The target was a glutaredoxin domain-containing protein from Selenomonas: MKKLTMIVMQGCPYCAAAKRAVKELKAEQAVYAPLVVEELEDGSAAAQAYGKDYYYVPSIFIEGEKCFEAQPGQSDAVIKQAVARAFDRALRD

The starting nanobody, numbered sequentially, was: QVQLVESGGALVQPGGSLRLSCAASGFTVSGRRARWYRQAPGKEREWVAGMDSRMGYISYEDSVKGRFTISRDDARNTVYLQMNSLKPEDTAVYYCNVKDEDDYWGQGTQVTVSS

In silico complex, binder last:
Amino acid sequence: MKKLTMIVMQGCPYCAAAKRAVKELKAEQAVYAPLVVEELEDGSAAAQAYGKDYYYVPSIFIEGEKCFEAQPGQSDAVIKQAVARAFDRALRD
Amino acid sequence: QVQLVESGGALVQPGGSLRLSCAASGFTVSGRRARWYRQAPGKEREWVAGMDSRMGYISYEDSVKGRFTISRDDARNTVYLQMNSLKPEDTAVYYCNVKDEDDYWGQGTQVTVSS
């Protein structure tokens, strides 16, 4: 089971949707509950390690490999599906 | 040479208004993410307002909604923060941030709201 890192930013509605999706998916499926999702603020020192690997937030990485980056116009449902795919990937070894 | 310069900070009475300006040189603000932060003495810097025309949103911290407005004038290459109905709790140094591949920050401008 791999750790997920999500780069987020205060005031971003796409980031809010992704955070909500994390909570919802963990509540809906017990297999997701133990997954570790580390949130890093865009512009923080910790997020700098990813600085050239993303442009839009939220961006989701699994052990340094990007698996999702939000795009303009994506709905809450599209973002939730992307979080779910990242969760499924983090469960696969 | 890249630079952001804030201006417009002043001493005002409660209920007053100010417009802060953040003028960019060496790059354009159009199409980029722009944000305002503030830092009161002894406190951490906090986000106030943001706009991202590529992602299609404008957002505000809850305590300033309805009172503050972020905007941009592309012809002047300047980001603004219109602050209305100012309260003593709005007293802070206000910082402008604009992002493309790099983060750019201004030096800050002092806003003081005191009766």

All structures and outcomes here were computed, and no affinity was measured.

Consider leucine in place of the binder's Arg33, Tyr57 and Ser59, with tryptophan in place of Arg54, which greatly worsened predicted binding. No reliable pose emerged. Arg33 had formed a salt bridge with the target's Asp42, while Arg54 and Ser59 had hydrogen-bonded to its Tyr55 and Gly11. Losing these polar partners together probably outweighed any added hydrophobic surface.

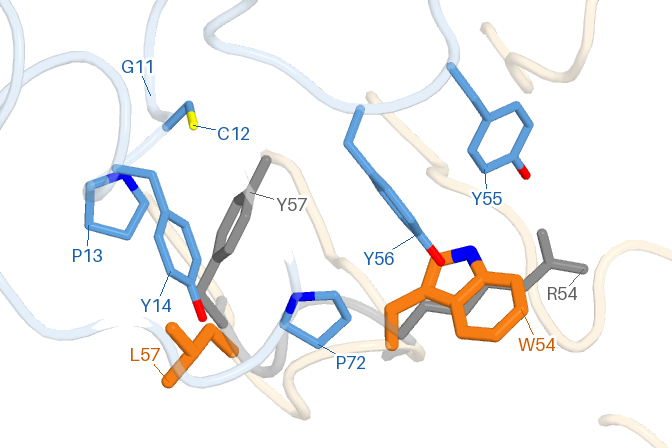
Leu57 and Trp54 overlaid on the earlier pose near the target's Pro13, Tyr14 and Tyr55, with old side chains gray, new ones orange and target residues blue. Dashes in these pictures mark polar contacts in a single prediction; the discussion ignores those that don't recur across predictions.

With asparagine in place of Tyr57 and serine in place of Lys99, the modelled complex weakened sharply. Its pose was uncertain. Tyr57 had covered the target's Cys12, Pro13 and Tyr14, and Lys99 had paired with its Asp42. Short, neutral side chains seemed poor substitutes for either.

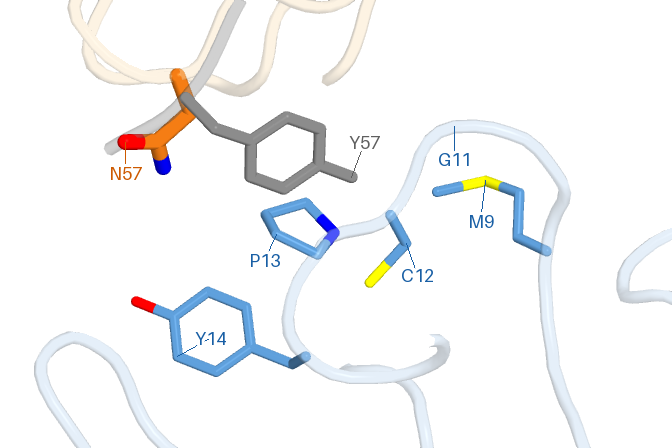
Asn57 overlaid on the earlier pose by the target's Cys12, Pro13 and Tyr14.

Predicted binding with phenylalanine in place of Arg33 and isoleucine in place of Arg35 was much weaker. The binder found no definite placement. Both arginines had lain against the target's Met9, which hydrophobic replacements might suit, but the salt bridge to its Asp42 and a hydrogen bond to its Gln10 backbone were no longer possible.

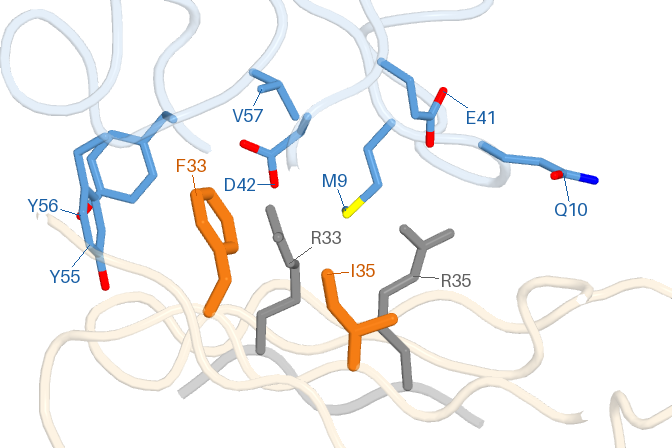
Phe33 and Ile35 near the target's Met9, Gln10 and Asp42.

According to the prediction, the variant with phenylalanine in place of both Tyr57 and Ser59 bound far worse than the template, still the starting design. The pose was unresolved. Ser59 had hydrogen-bonded to the backbone of the target's Gly11, a close approach that a bulky ring might obstruct.

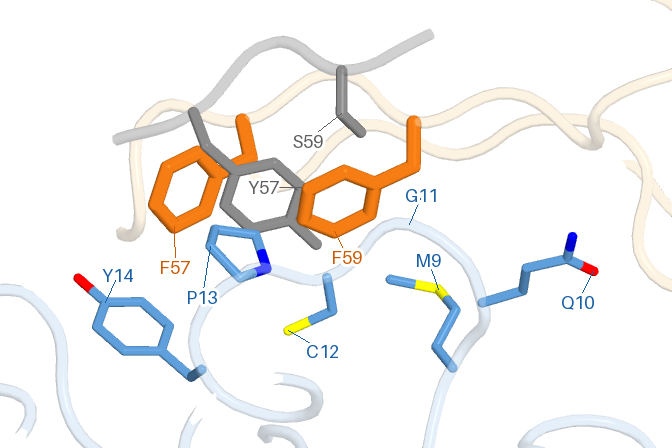
Phe57 and Phe59 beside the target's Gly11, Cys12 and Pro13.

Next came tyrosine in place of Arg33 and isoleucine in place of Tyr57; expected binding deteriorated severely. Without a trustworthy pose, I could only infer that losing the charge facing the target's Asp42, the flat ring over its Pro13, or both was costly.

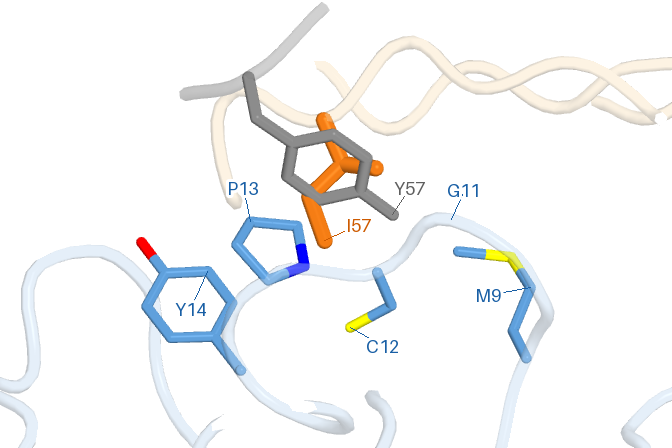
Ile57 near the target's Cys12, Pro13 and Tyr14.

Consider leucine in place of Met55 and phenylalanine in place of Tyr57, which worsened predicted binding. Leu55 kept most of methionine's contacts but lost the target's Ala70, while Phe57 exchanged the target's Tyr14 for Met9. Arg33 gained hydrogen bonds, but Arg35 and Arg54 lost theirs. Even conservative replacements apparently disturbed the fit.

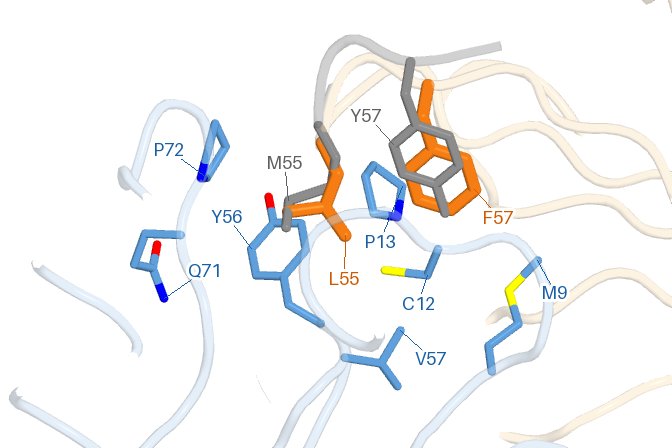
Leu55 and Phe57 by the target's Met9, Pro13, Tyr56 and Pro72.

With tyrosine in place of Arg35 and valine in place of Arg54, the computed complex weakened greatly. No dependable pose remained. The arginines had hydrogen-bonded to the target's Gln10 and Tyr55, respectively. Valine's side chain could make no such bond, and tyrosine may have fitted poorly beside the target's Met9.

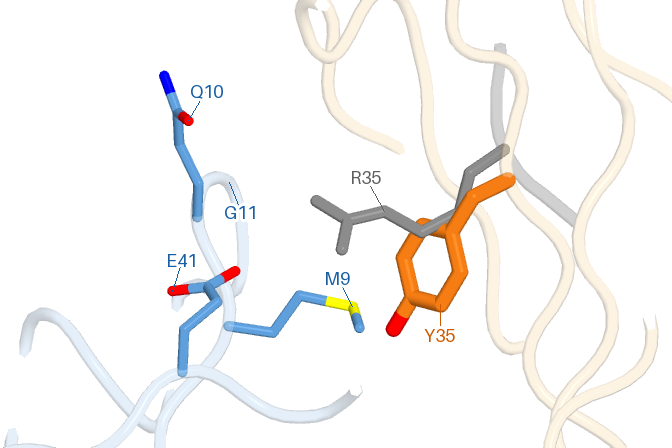
Tyr35 near the target's Met9, Gln10 and Glu41.

Modelled binding with proline in place of Ser59 and asparagine in place of Asp103 was far weaker. The pose was again doubtful. Asp103 had made no steady contact, so I suspected the proline, which removed the hydroxyl facing the target's Gly11 and could distort the binder's backbone.

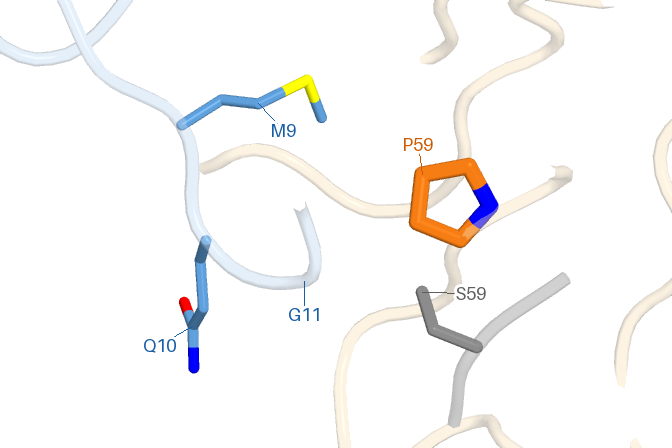
Pro59 beside the target's Met9, Gln10 and Gly11.

The prediction put the variant with phenylalanine in place of Arg33, serine in place of Arg54, lysine in place of Met55 and leucine in place of Asp100 far below the template. It had no credible pose. Met55 had nestled among the target's Tyr14, Tyr56, Ala70, Gln71 and Pro72, probably an awkward home for a charge, though the other replacements clouded the cause.

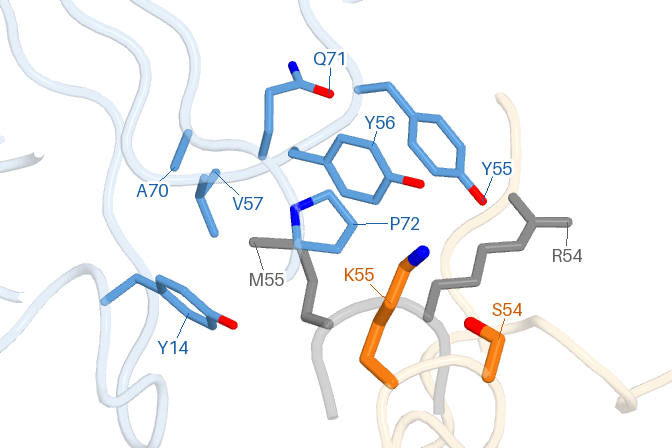
Lys55 and Ser54 overlaid on the earlier pose near the target's Tyr14, Tyr55, Tyr56 and Pro72.

For arginine in place of Tyr57 and lysine in place of Ser59, predicted binding fell steeply. No clear arrangement emerged. The original residues had fitted against the target's uncharged stretch from Gly11 to Tyr14, which presumably offered little to long, positive side chains.

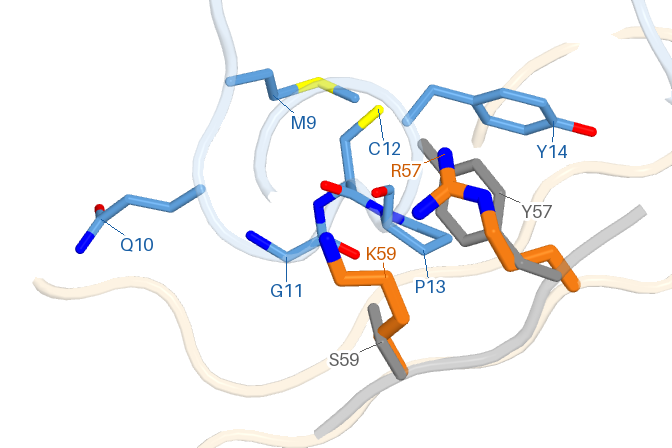
Arg57 and Lys59 overlaid on the earlier pose along the target's Gly11 to Tyr14.

Consider asparagine in place of Arg35 and serine in place of Asp100, which lowered predicted binding. Asn35 only grazed the target's Met9 and lost the bond to its Gln10, while Ser100 stayed marginal. Arg54 let go of the target's Tyr55, and Lys99's new contacts there apparently did not compensate.

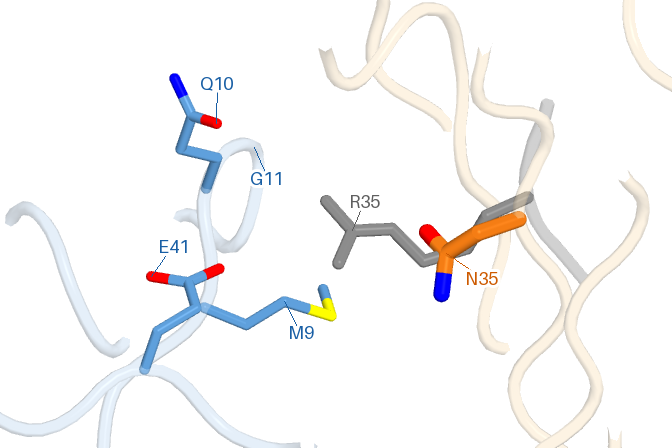
Asn35 near the target's Met9 and Gln10.

With lysine in place of Arg32, serine in place of Ala34, glutamate in place of Arg54 and asparagine in place of Asp103, the modelled complex strengthened. This variant became the template. Glu54 hydrogen-bonded to the target's Tyr56 instead of Tyr55. Asn103, previously uninvolved as aspartate, bonded to the target's Asp42, plausibly because an amide avoided repulsion between acids. Lys32 and Ser34 made little or no contact. Arg33 added hydrogen bonds to the target's Tyr55, although Arg35 lost its bond to Gln10. No replacement could be credited alone.

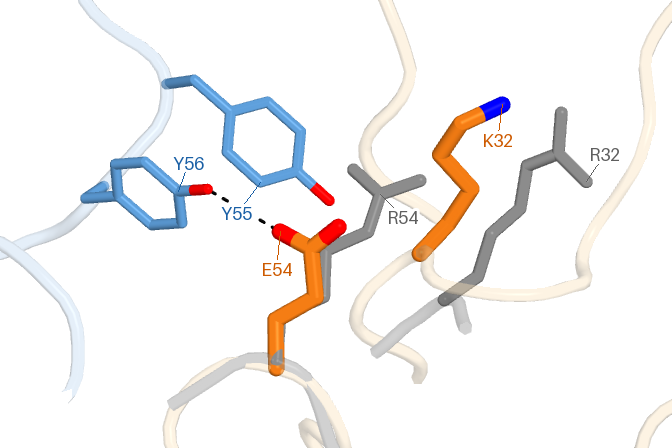
Glu54 and Lys32 by the target's Tyr55 and Tyr56.

Expected binding with histidine in place of Arg35 and valine in place of Met55 was much weaker than the new template's. The pose became unreliable. Arg35 had by now paired with the target's Asp42, and short, branched valine probably could not match methionine's reach between the target's Tyr14 and Pro72.

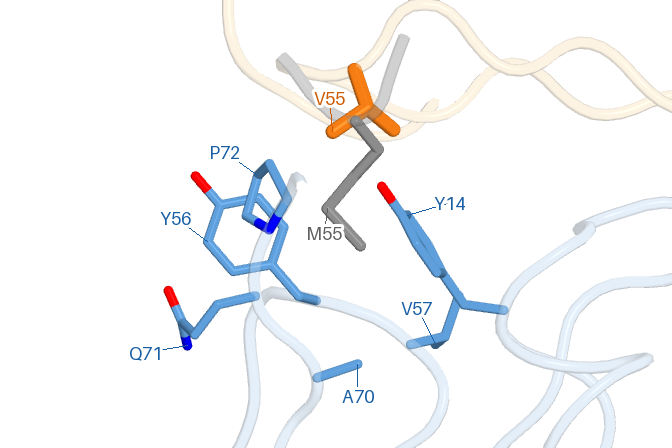
Val55 near the target's Tyr14, Tyr56 and Pro72.

According to the prediction, the variant with aspartate in place of both Gly31 and Arg33 bound far worse than the template. Asp31 remained peripheral. Asp33 merely brushed the target's Met9, losing the salt bridge to its Asp42 and the contacts with its Tyr55 and Val57. Lys99 picked up Asp42, but reversing the charge near that acid was probably too costly.

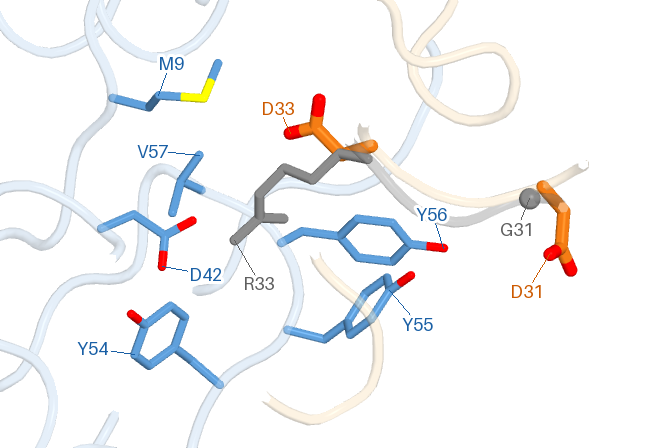
Asp33 and Asp31 near the target's Met9, Asp42 and Tyr55.

Then came aspartate in place of Tyr57 and tryptophan in place of Asp102; computed binding deteriorated sharply. No convincing pose survived. Asp102 had rested against the target's Lys52, while Tyr57 had covered its Met9, Cys12, Pro13 and Tyr14, a largely nonpolar patch unlikely to welcome a small acid.

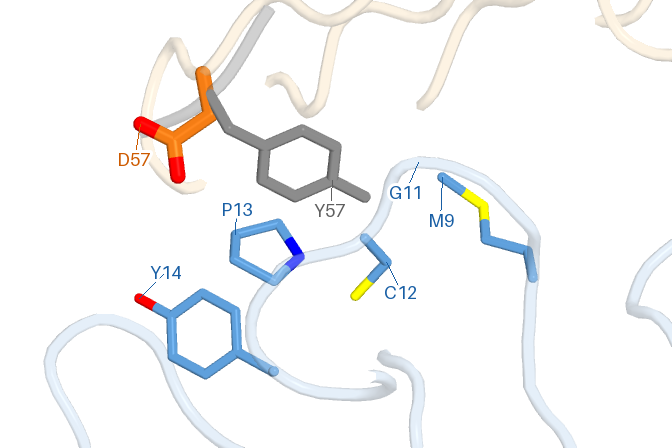
Asp57 overlaid on the earlier pose by the target's Met9, Pro13 and Tyr14.

Consider histidine in place of Arg33 and leucine in place of Ser59, which greatly reduced predicted binding. The placement was uncertain. Histidine lacked arginine's length and dependable charge for the target's Asp42, and leucine had no hydroxyl for its Gly11, so either could have been responsible.

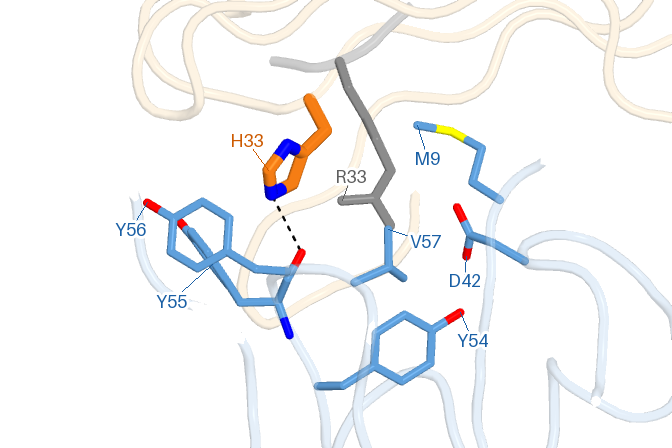
His33 near the target's Met9, Asp42 and Tyr55.

With valine in place of Arg33, aspartate in place of Ser59, histidine in place of Lys99 and glutamate in place of Asp102, the predicted complex weakened drastically. Its pose could not be trusted. Arg33 had engaged the target's Asp42 and Tyr55, and Lys99 its Gly51, Tyr54 and Tyr55. Shortening both may have undermined the hold on that loop.

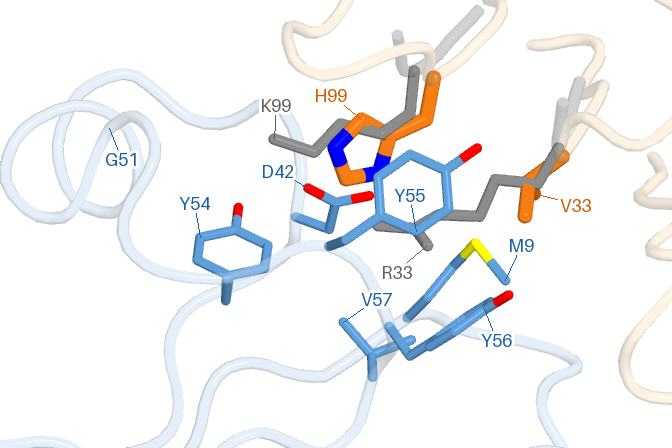
Val33 and His99 near the target's Asp42, Tyr54 and Tyr55.

Modelled binding with valine in place of Arg35 and leucine in place of Asp102 was stronger. This variant became the template. Val35 kept contact with the target's Met9, and Lys99 took over its predecessor's salt bridge to Asp42. Leu102 touched the target's Gly51 as well as Lys52, and Trp47 hydrogen-bonded to its Gln10 backbone, although Arg33 lost its bonds to Tyr55. Arg35 was thus dispensable here, but these mixed changes did not clearly explain the gain.

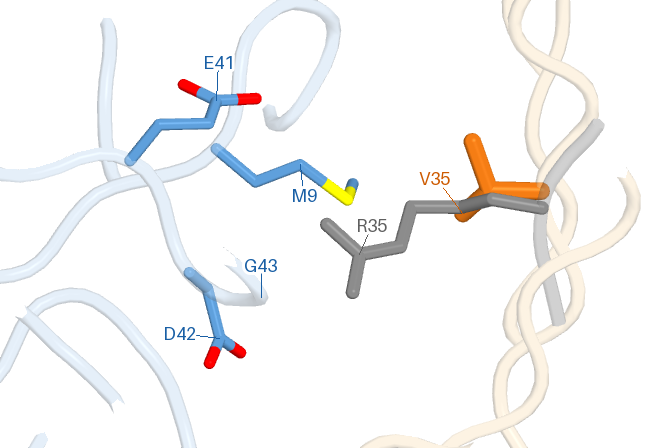
Val35 near the target's Met9 and Asp42.

By the prediction, the variant with glutamate in place of Asp52 and tyrosine in place of Asp100 bound better than the template. Both replacements were kept. Asp52 had made no steady contact, whereas the longer Glu52 hydrogen-bonded to the target's Tyr55 and lay against its Tyr55 and Tyr56. Tyr100 only skimmed the target. Gly31 and Arg33 gained backbone bonds to that same Tyr55, while Val35 left the target's Met9 and Lys99 lost its salt bridge. Glutamate's extra reach seemed the likelier cause, though it was never tested alone.

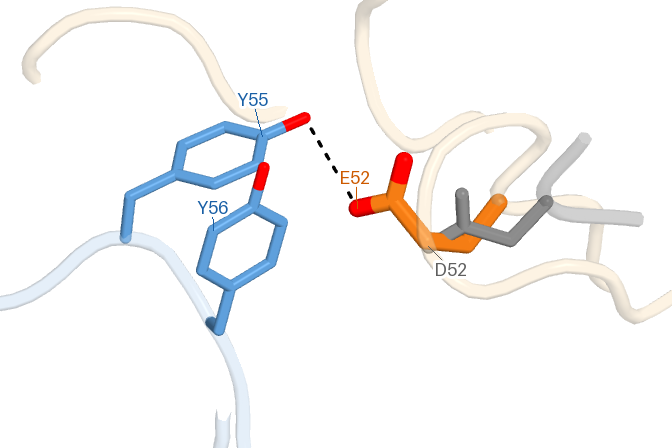
Glu52 beside the target's Tyr55 and Tyr56.

The best design, predicted to bind far better than the start and with a confident interface, was: QVQLVESGGALVQPGGSLRLSCAASGFTVSGKRSVWYRQAPGKEREWVAGMESEMGYISYEDSVKGRFTISRDDARNTVYLQMNSLKPEDTAVYYCNVKYELNYWGQGTQVTVSS

It carried Lys32, Ser34, Val35, Glu52, Glu54, Tyr100, Leu102 and Asn103.

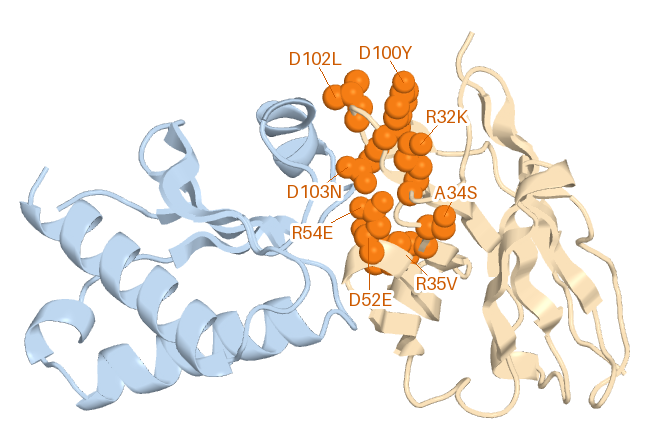
The final complex, with the target pale blue, the binder pale orange and the changed side chains as orange spheres.

The predictions favored keeping the binder's Arg33 to pair with the target's Asp42, flexible Met55 between its Tyr14 and Pro72, aromatic Tyr57 over its Cys12 and Pro13, and small, polar Ser59 against its Gly11 backbone. Every variant altering any of these fared worse, although none was changed alone. In the final model, the binder's Trp47 also covered the target's Met9 to Gly11, and Lys99 held its Gly51, Tyr54 and Tyr55.

Around that core, the favored combinations offered glutamates at binder positions 52 and 54 to hydrogen-bond with the target's Tyr55 and Tyr56, a neutral amide at 103 for its Asp42, valine at 35 and leucine at 102. The predictions argued against removing the positive charge at 33, putting charged or shorter side chains at 55 or 57, and crowding position 59.